Student: The target is a DUF1659 domain-containing protein from Eubacteriales: MPVTRVATGSALRLVLQTGVDEQGNPITRNKTLSNVKTSASDEDVYAVAALLAGLQDYGVNNILRIDSGALQNS

The starting binder is a nanobody, numbered sequentially along its chain: QVQLVESGGGSVQAGGSLRLSCVASGDTSYIEAMGWFRQAPGKEREGVAALTMKTGFTYYADSVKGRFTVSLDNAKNTVYLQMNSLKPEDTALYYCAALLYYRTASGSERERTYWGQGTQVTVSA

A model of the two together, with the target as the first chain:
Amino acid sequence: MPVTRVATGSALRLVLQTGVDEQGNPITRNKTLSNVKTSASDEDVYAVAALLAGLQDYGVNNILRIDSGALQNS
Amino acid sequence: QVQLVESGGGSVQAGGSLRLSCVASGDTSYIEAMGWFRQAPGKEREGVAALTMKTGFTYYADSVKGRFTVSLDNAKNTVYLQMNSLKPEDTALYYCAALLYYRTASGSERERTYWGQGTQVTVSA
Repeated sequence: MPVTRVATGSALRLVLQTGVDEQGNPITRNKTLSNVKTSASDEDVYAVAALLAGLQDYGVNNILRIDSGALQNS
Repeated sequence: QVQLVESGGGSVQAGGSLRLSCVASGDTSYIEAMGWFRQAPGKEREGVAALTMKTGFTYYADSVKGRFTVSLDNAKNTVYLQMNSLKPEDTALYYCAALLYYRTASGSERERTYWGQGTQVTVSA
């Protein structure tokens, strides 16, 4: 039974440090930008992420790319 | 060093259009990406649109997709934001930004972000 994977989306996620808790552990918040073309290169996505990270008030712990796909019985 | 000068802001009624411009000067050959972000009073800054200089890849925030278009005039080192179908929620101070990427002979690569002073966009109901 042939199964194919069809790309359904890509997103860019910034993991921002917004504070520190009482134990000294980082408190983080995700900022997810979901309107990324699935065909976009990692270099282009990173350049946009780096631009956005440099313009915001919080430190950036991670820059993530998240890709989604649907499995189909073709 | 890069300087960014925004222009084109103003007041418009809901449903109207504005076109923002951002002229880059200085060490513009190091620019990897340019874009626009905005901040309304009492709200967090948000990225609006960006494009990459080498490949022309564009990104749009969900809140503006289909209404705003970012474009580049390489010959003039100018990036534009065409804003159509404006809503009162689009009211904000709009900043142009540029990401520079330096390669040094001493081995380090560095990223720096530059931004302008902003141009106000006000959309009345």

Tutor: All structures and binding effects here are computed estimates that experiments would have to confirm.

Student: The first trial is F57G. In the binder's CDR2, F57 rests against target A40, D44 and V48. Does this variant bind more tightly than the starting design, our baseline?

Tutor: No, predicted binding is weaker, and the binder has no reliable placement on the target. Glycine removes the whole ring, probably uncovering a largely nonpolar patch and loosening the backbone.

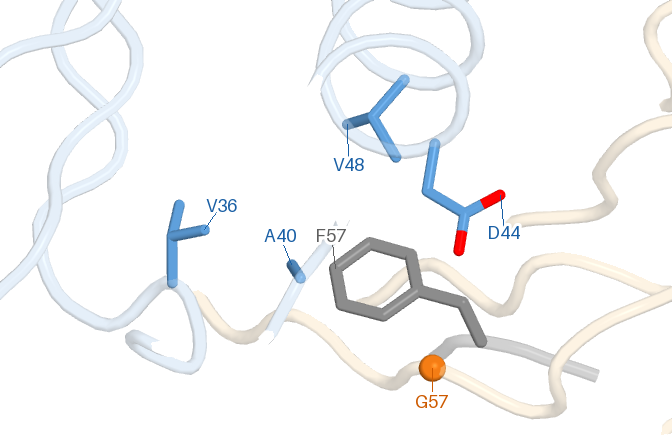
F57G near target A40, D44 and V48, with the old side chain gray, the new residue orange and target residues blue. Throughout, dashed lines are the polar contacts of just the one model drawn; only those that persist from model to model count as bonds in the text.

Student: A33, in the binder's CDR1, only grazes target A47 and L51. Weaker or stronger: the binder with A33V?

Tutor: Neither, by prediction, so alanine stays. Valine packs against both helix residues, but binder L99 loses its contact with A47. The gain and loss may cancel.

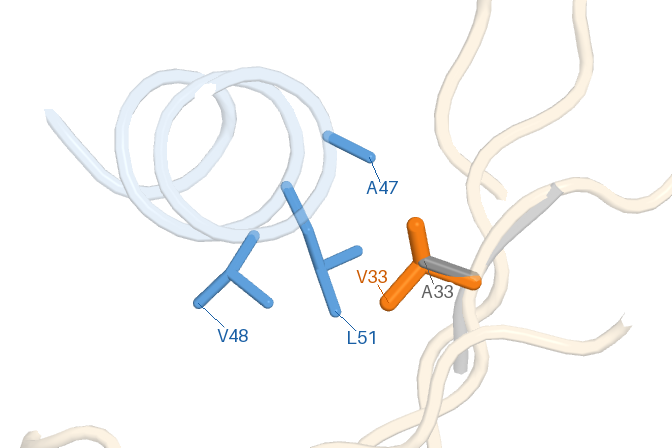
A33V beside target A47, V48 and L51.

Student: Binder Y59, in CDR2, lies against target L33, N35, V36 and V48, while A98 in CDR3 brushes target L51. If Y59R/A98L were the only difference from the baseline, would binding remain the same?

Tutor: No, it is expected to decrease, and the bound arrangement becomes uncertain. Arginine may be a poor match for those mostly nonpolar neighbors, but the bulkier leucine could also be responsible.

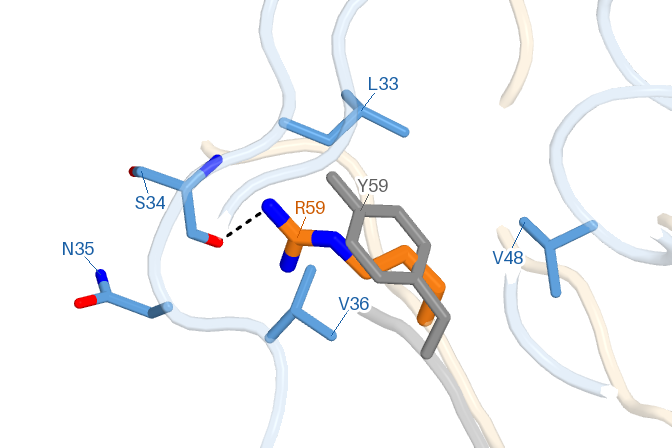
Y59R among target L33, N35, V36 and V48.

Student: T55, in CDR2, touches target D44 and hydrogen-bonds to it. Does the T55V variant bind more tightly than the baseline?

Tutor: No, computed binding is weaker, with no dependable pose. Valine is about the size of threonine but has a methyl in place of the hydroxyl, which suggests that the hydrogen bond to the aspartate matters.

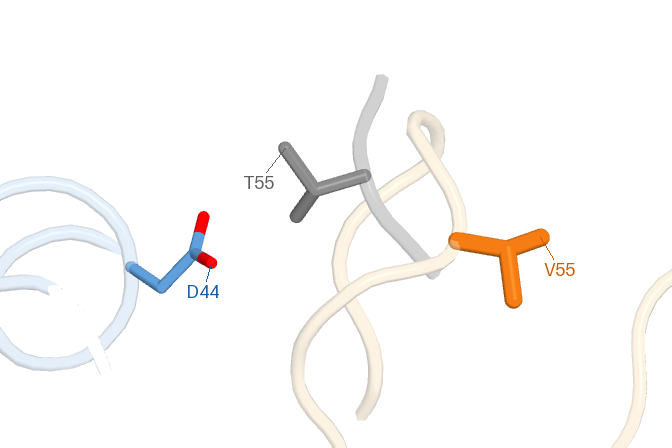
T55V overlaid on the earlier design's pose, beside target D44.

Student: Binder F57 covers target A40, D44 and V48, and L99 in CDR3 meets target A47, A50 and L51. Weaker or stronger with F57K/L99M?

Tutor: Weaker in the prediction, and the new contacts cannot be trusted. Lysine replaces a flat ring with a flexible, charged chain, while methionine reshapes a hydrophobic contact. Either could loosen the fit against the target helix.

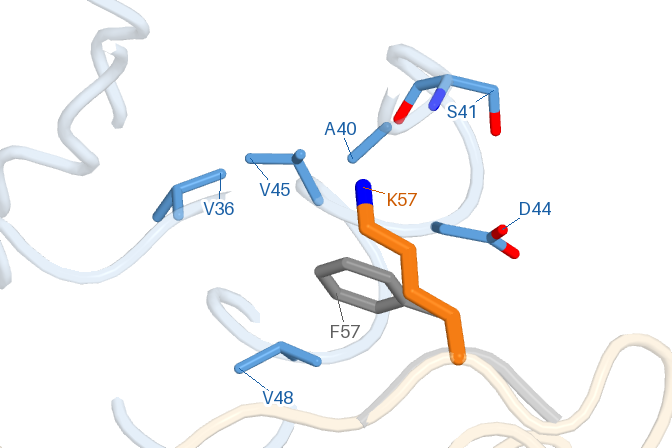
F57K overlaid on the earlier pose, near target A40, D44 and V48.

Student: Next is A33W/Y59G. Binder A33 barely reaches target A47 and L51, whereas binder Y59 spans target L33, N35, V36 and V48. Would binding stay the same?

Tutor: No, it is predicted to fall, and no clear binding mode emerges. Tryptophan may crowd the helix, and glycine removes a broad packing surface. This trial cannot separate the two effects.

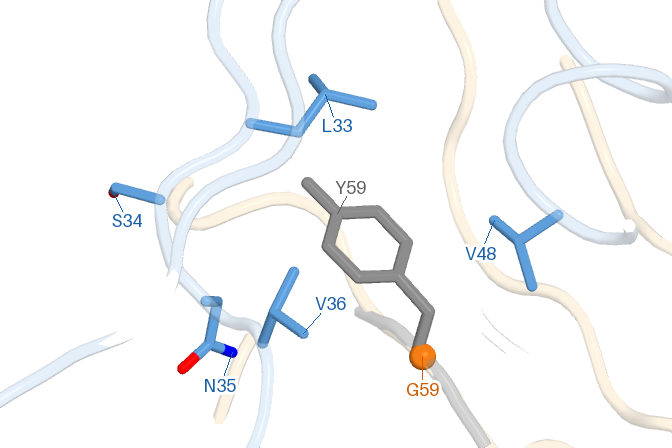
Y59G overlaid on the earlier pose, with target L33, N35, V36 and V48.

Student: Y59D changes only that tyrosine, which lies across target L33, N35, V36 and V48. Does this variant bind more tightly?

Tutor: No, modelled binding is weaker, and the binder's position is unresolved. Aspartate is short and charged, so it probably cannot replace the ring's packing and is costly to shield from water beside leucine and valine.

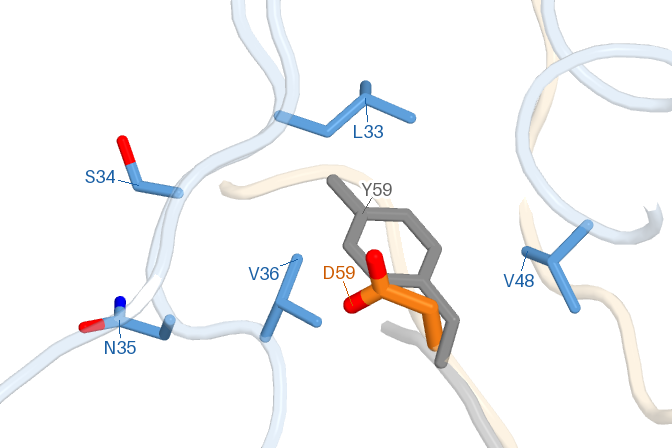
Y59D near target L33, N35, V36 and V48.

Student: G35 in CDR1 has only a glancing contact with target L51, and binder T55 hydrogen-bonds to target D44. Weaker or stronger with G35M/T55Y?

Tutor: Predicted to be weaker, without a trustworthy structure of the complex. Both mutations add bulk. Methionine may not fit where glycine sat, and tyrosine probably carries its hydroxyl too far out to reproduce threonine's bond.

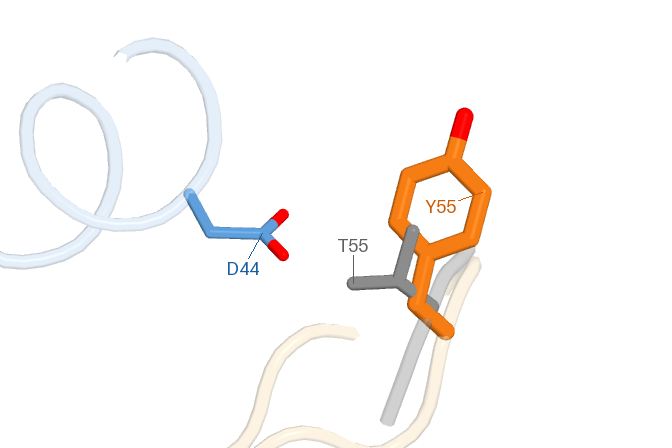
T55Y overlaid on the earlier pose, next to target D44.

Student: In CDR3, A97 and T113 both touch target L55. If A97Y/T113V were the only difference from the baseline, would binding remain the same?

Tutor: No, predicted binding increases greatly, and this becomes the baseline. Y97 packs against target L51 and L55, and V113 against L51. Binder A33 also settles against L51 and binder R45 against L55, although binder E32 comes close to the like charge of target E43. Fuller burial of the two leucines probably explains the gain, but neither mutation can be credited alone.

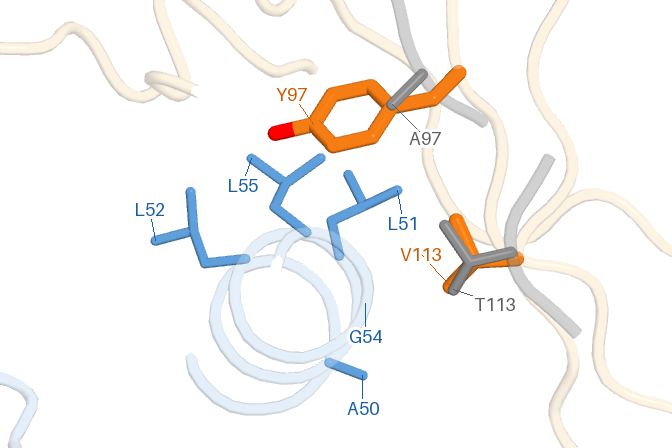
A97Y/T113V with target A50, L51, G54 and L55.

Student: In this baseline, K54 in CDR2 forms a salt bridge with target E43, and binder Y97 covers target L51 and L55. Does K54E/Y97A bind more tightly?

Tutor: No, computed binding is far weaker. E54 makes no stable target contact, and A97 hardly reaches the leucines. Binder F37 picks up L51, but binder A33 and R45 lose their new packing, and the E32 approach to target E43 disappears. Losing the ring and turning an attractive charge pair into a repulsive one may both contribute.

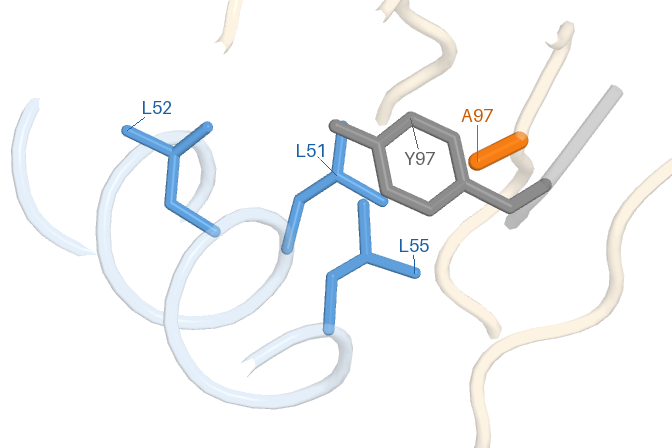
Y97A beside target L51, L52 and L55.

Student: Back to binder F57, against target A40, D44 and V48. Weaker or stronger with F57Y?

Tutor: Stronger by prediction, so F57Y joins A97Y/T113V in the baseline. Tyrosine keeps those contacts, packs against target K37 and hydrogen-bonds to its backbone. Nearby, binder Y59 regains contact with target N35, and binder Y60 its backbone hydrogen bond to that residue. The hydroxyl seems to add a polar anchor in the target loop while preserving the ring's fit.

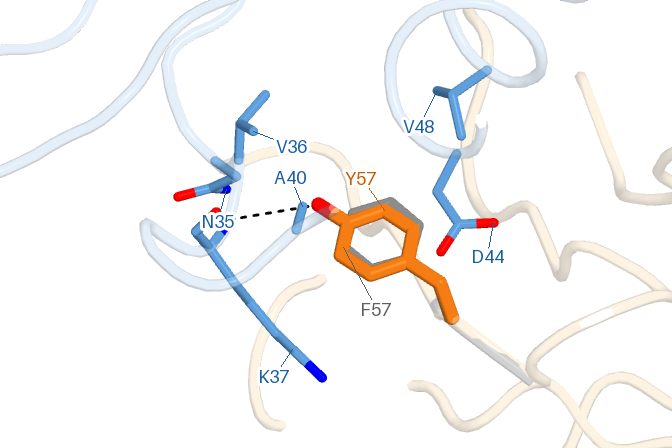
F57Y among target K37, A40, D44 and V48.

Student: Binder A33 now sits against target L51. With A33Y as the only change, would binding remain the same?

Tutor: No, it is expected to drop sharply, leaving no convincing pose. Since valine was tolerated in the starting design, the likely reading is that this site has room for a small side chain but not an aromatic ring.

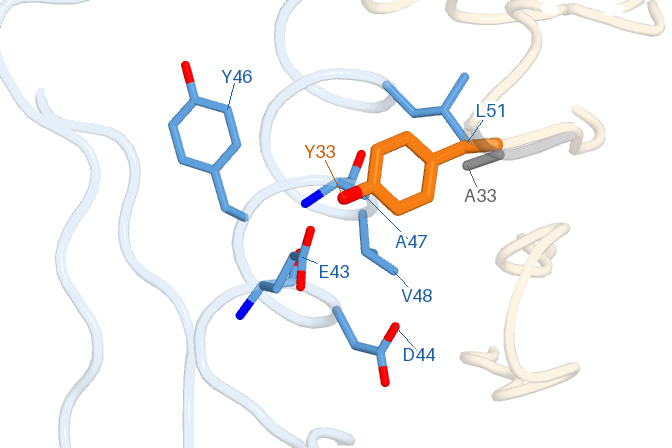
A33Y overlaid on the earlier pose, near target D44, A47, V48 and L51.

Student: Binder T55 hydrogen-bonds to target D44, and binder A98 skims target L51. Does T55Q/A98S bind more tightly than the baseline?

Tutor: No, predicted binding is much weaker, and the contacts are uncertain. Glutamine can donate hydrogen bonds but may be too long here. Together with the valine and tyrosine trials, this suggests a need for a short polar side chain, although A98S could share the blame.

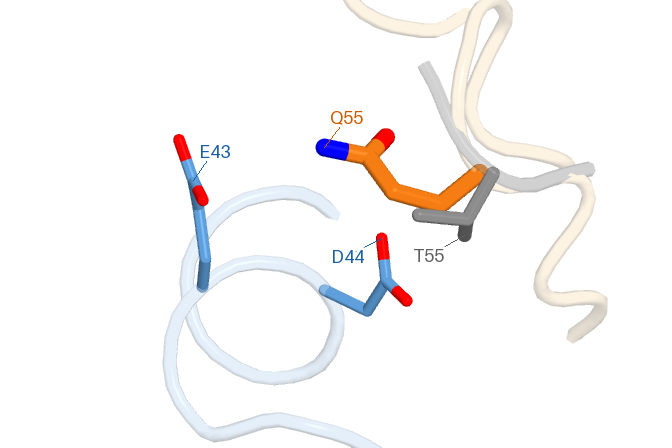
T55Q overlaid on the earlier pose, beside target E43 and D44.

Student: T52 in CDR2 also hydrogen-bonds to target D44. Binder Y57 bonds to the backbone of target K37 and covers A40, D44 and V48. Weaker or stronger with T52N/Y57N?

Tutor: Far weaker, as modelled, with no settled binding position. Asparagine at 57 probably lacks the reach and surface of tyrosine, and at 52 it may upset the hydrogen-bond geometry. Their separate costs are unknown.

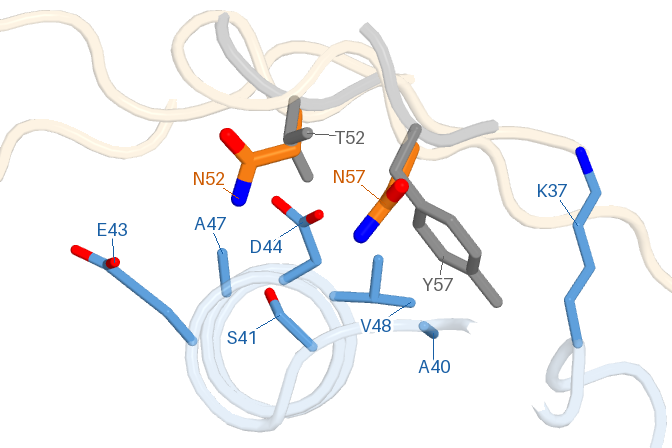
T52N/Y57N overlaid on the earlier pose, with target K37, A40, D44 and V48.

Student: Binder Y59 now contacts target L33, N35, V48 and L52. If Y59R were the only difference, would binding remain the same?

Tutor: No, computed binding falls steeply, and the binder cannot be placed with confidence. This time arginine is isolated from A98L, so it is enough to do the harm in this baseline. A flexible, charged chain probably suits this hydrophobic patch poorly.

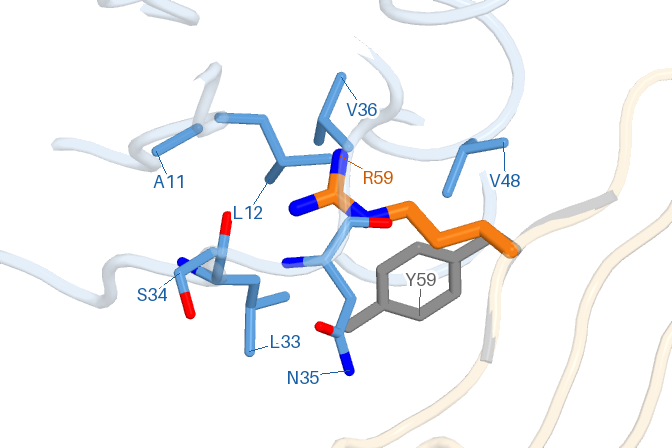
Y59R overlaid on the earlier pose, near target L33, N35, V36 and V48.

Student: Y59I/V113L replaces the same tyrosine, along with binder V113, which touches target L51 and G54. Does it bind more tightly than the baseline?

Tutor: No, it is predicted to bind far more weakly. I59 contacts target L33, V36 and V48 but gives up N35 and L52, while L113 keeps only G54. Binder K54 loses its salt bridge, binder E32 is no longer near target E43, and binder E111 stops packing against target Y46. Both replacements are hydrophobic, so shape appears to matter at one or both sites.

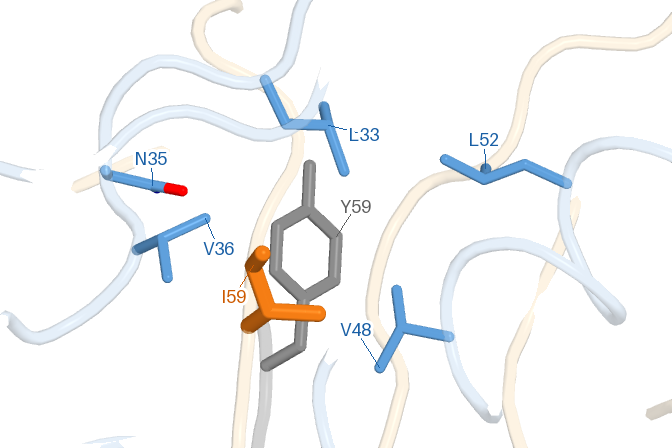
Y59I among target L33, N35, V36, V48 and L52.

Student: Binder Y97 lies on target L51 and L55, and binder L99 on target A47, A50 and L51. Weaker or stronger with Y97R/L99S?

Tutor: Much weaker in the prediction. Both new residues touch only L51, with R97 hydrogen-bonding to its backbone. Binder F37 gains packing on target L51 and L52, and binder A50 on target V48. However, the hydrogen bonds from binder R45 to the target L55 backbone and from binder E111 to target Y46 are lost. The new contacts apparently cannot make up for reduced hydrophobic coverage of the helix.

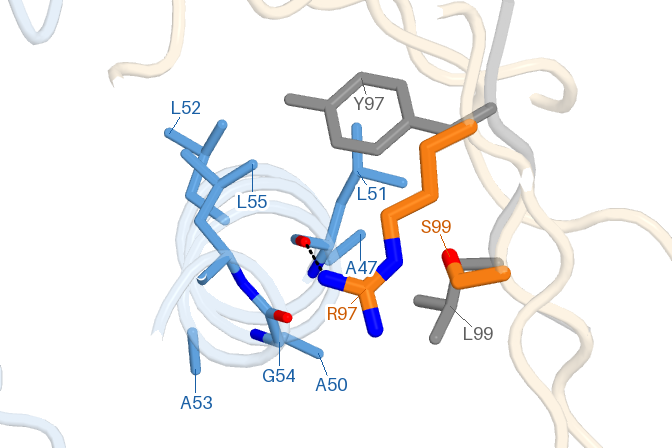
Y97R/L99S along target A47, A50, L51 and L55.

Student: Which design is best overall?

Tutor: The one carrying F57Y/A97Y/V113 in place of the starting residues, that is, mutations F57Y/A97Y/T113V. It is predicted to bind far better than the start, with moderate confidence in its modelled interface. Its sequence is: QVQLVESGGGSVQAGGSLRLSCVASGDTSYIEAMGWFRQAPGKEREGVAALTMKTGYTYYADSVKGRFTVSLDNAKNTVYLQMNSLKPEDTALYYCYALLYYRTASGSERERVYWGQGTQVTVSA

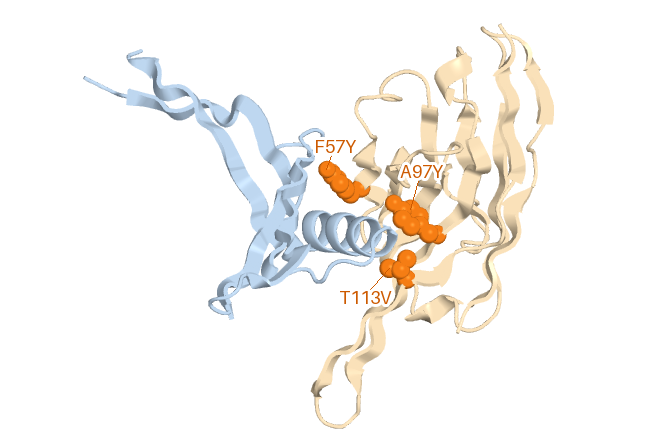
The final complex, with the target pale blue, the binder pale orange and side chains that differ from the start as orange spheres.

Student: What does this target want from a binder?

Tutor: The predictions favor well-fitted hydrophobic cover for the target helix from A47 to L55, especially L51 and L55. Binder Y97, L99 and V113 provide it, supported by framework F37, R45 and W115 and a small residue at 33.

In CDR2, they favor two aromatic rings: Y59 across target L33, N35, V48 and L52, and Y57, whose hydroxyl can reach the target K37 backbone. The target's acidic residues call for polar partners, with the short hydroxyl side chains of binder T52 and T55 at D44, and binder K54 opposite E43. The preferences at binder positions 52, 54, 97, 99 and 113 are less certain, because these changed only in pairs.

The predictions argue against a large ring at 33, charge at 59, losing the hydroxyl at 55, removing the rings at 57 or 59, and trading CDR3's hydrophobic packing for small polar or charged side chains.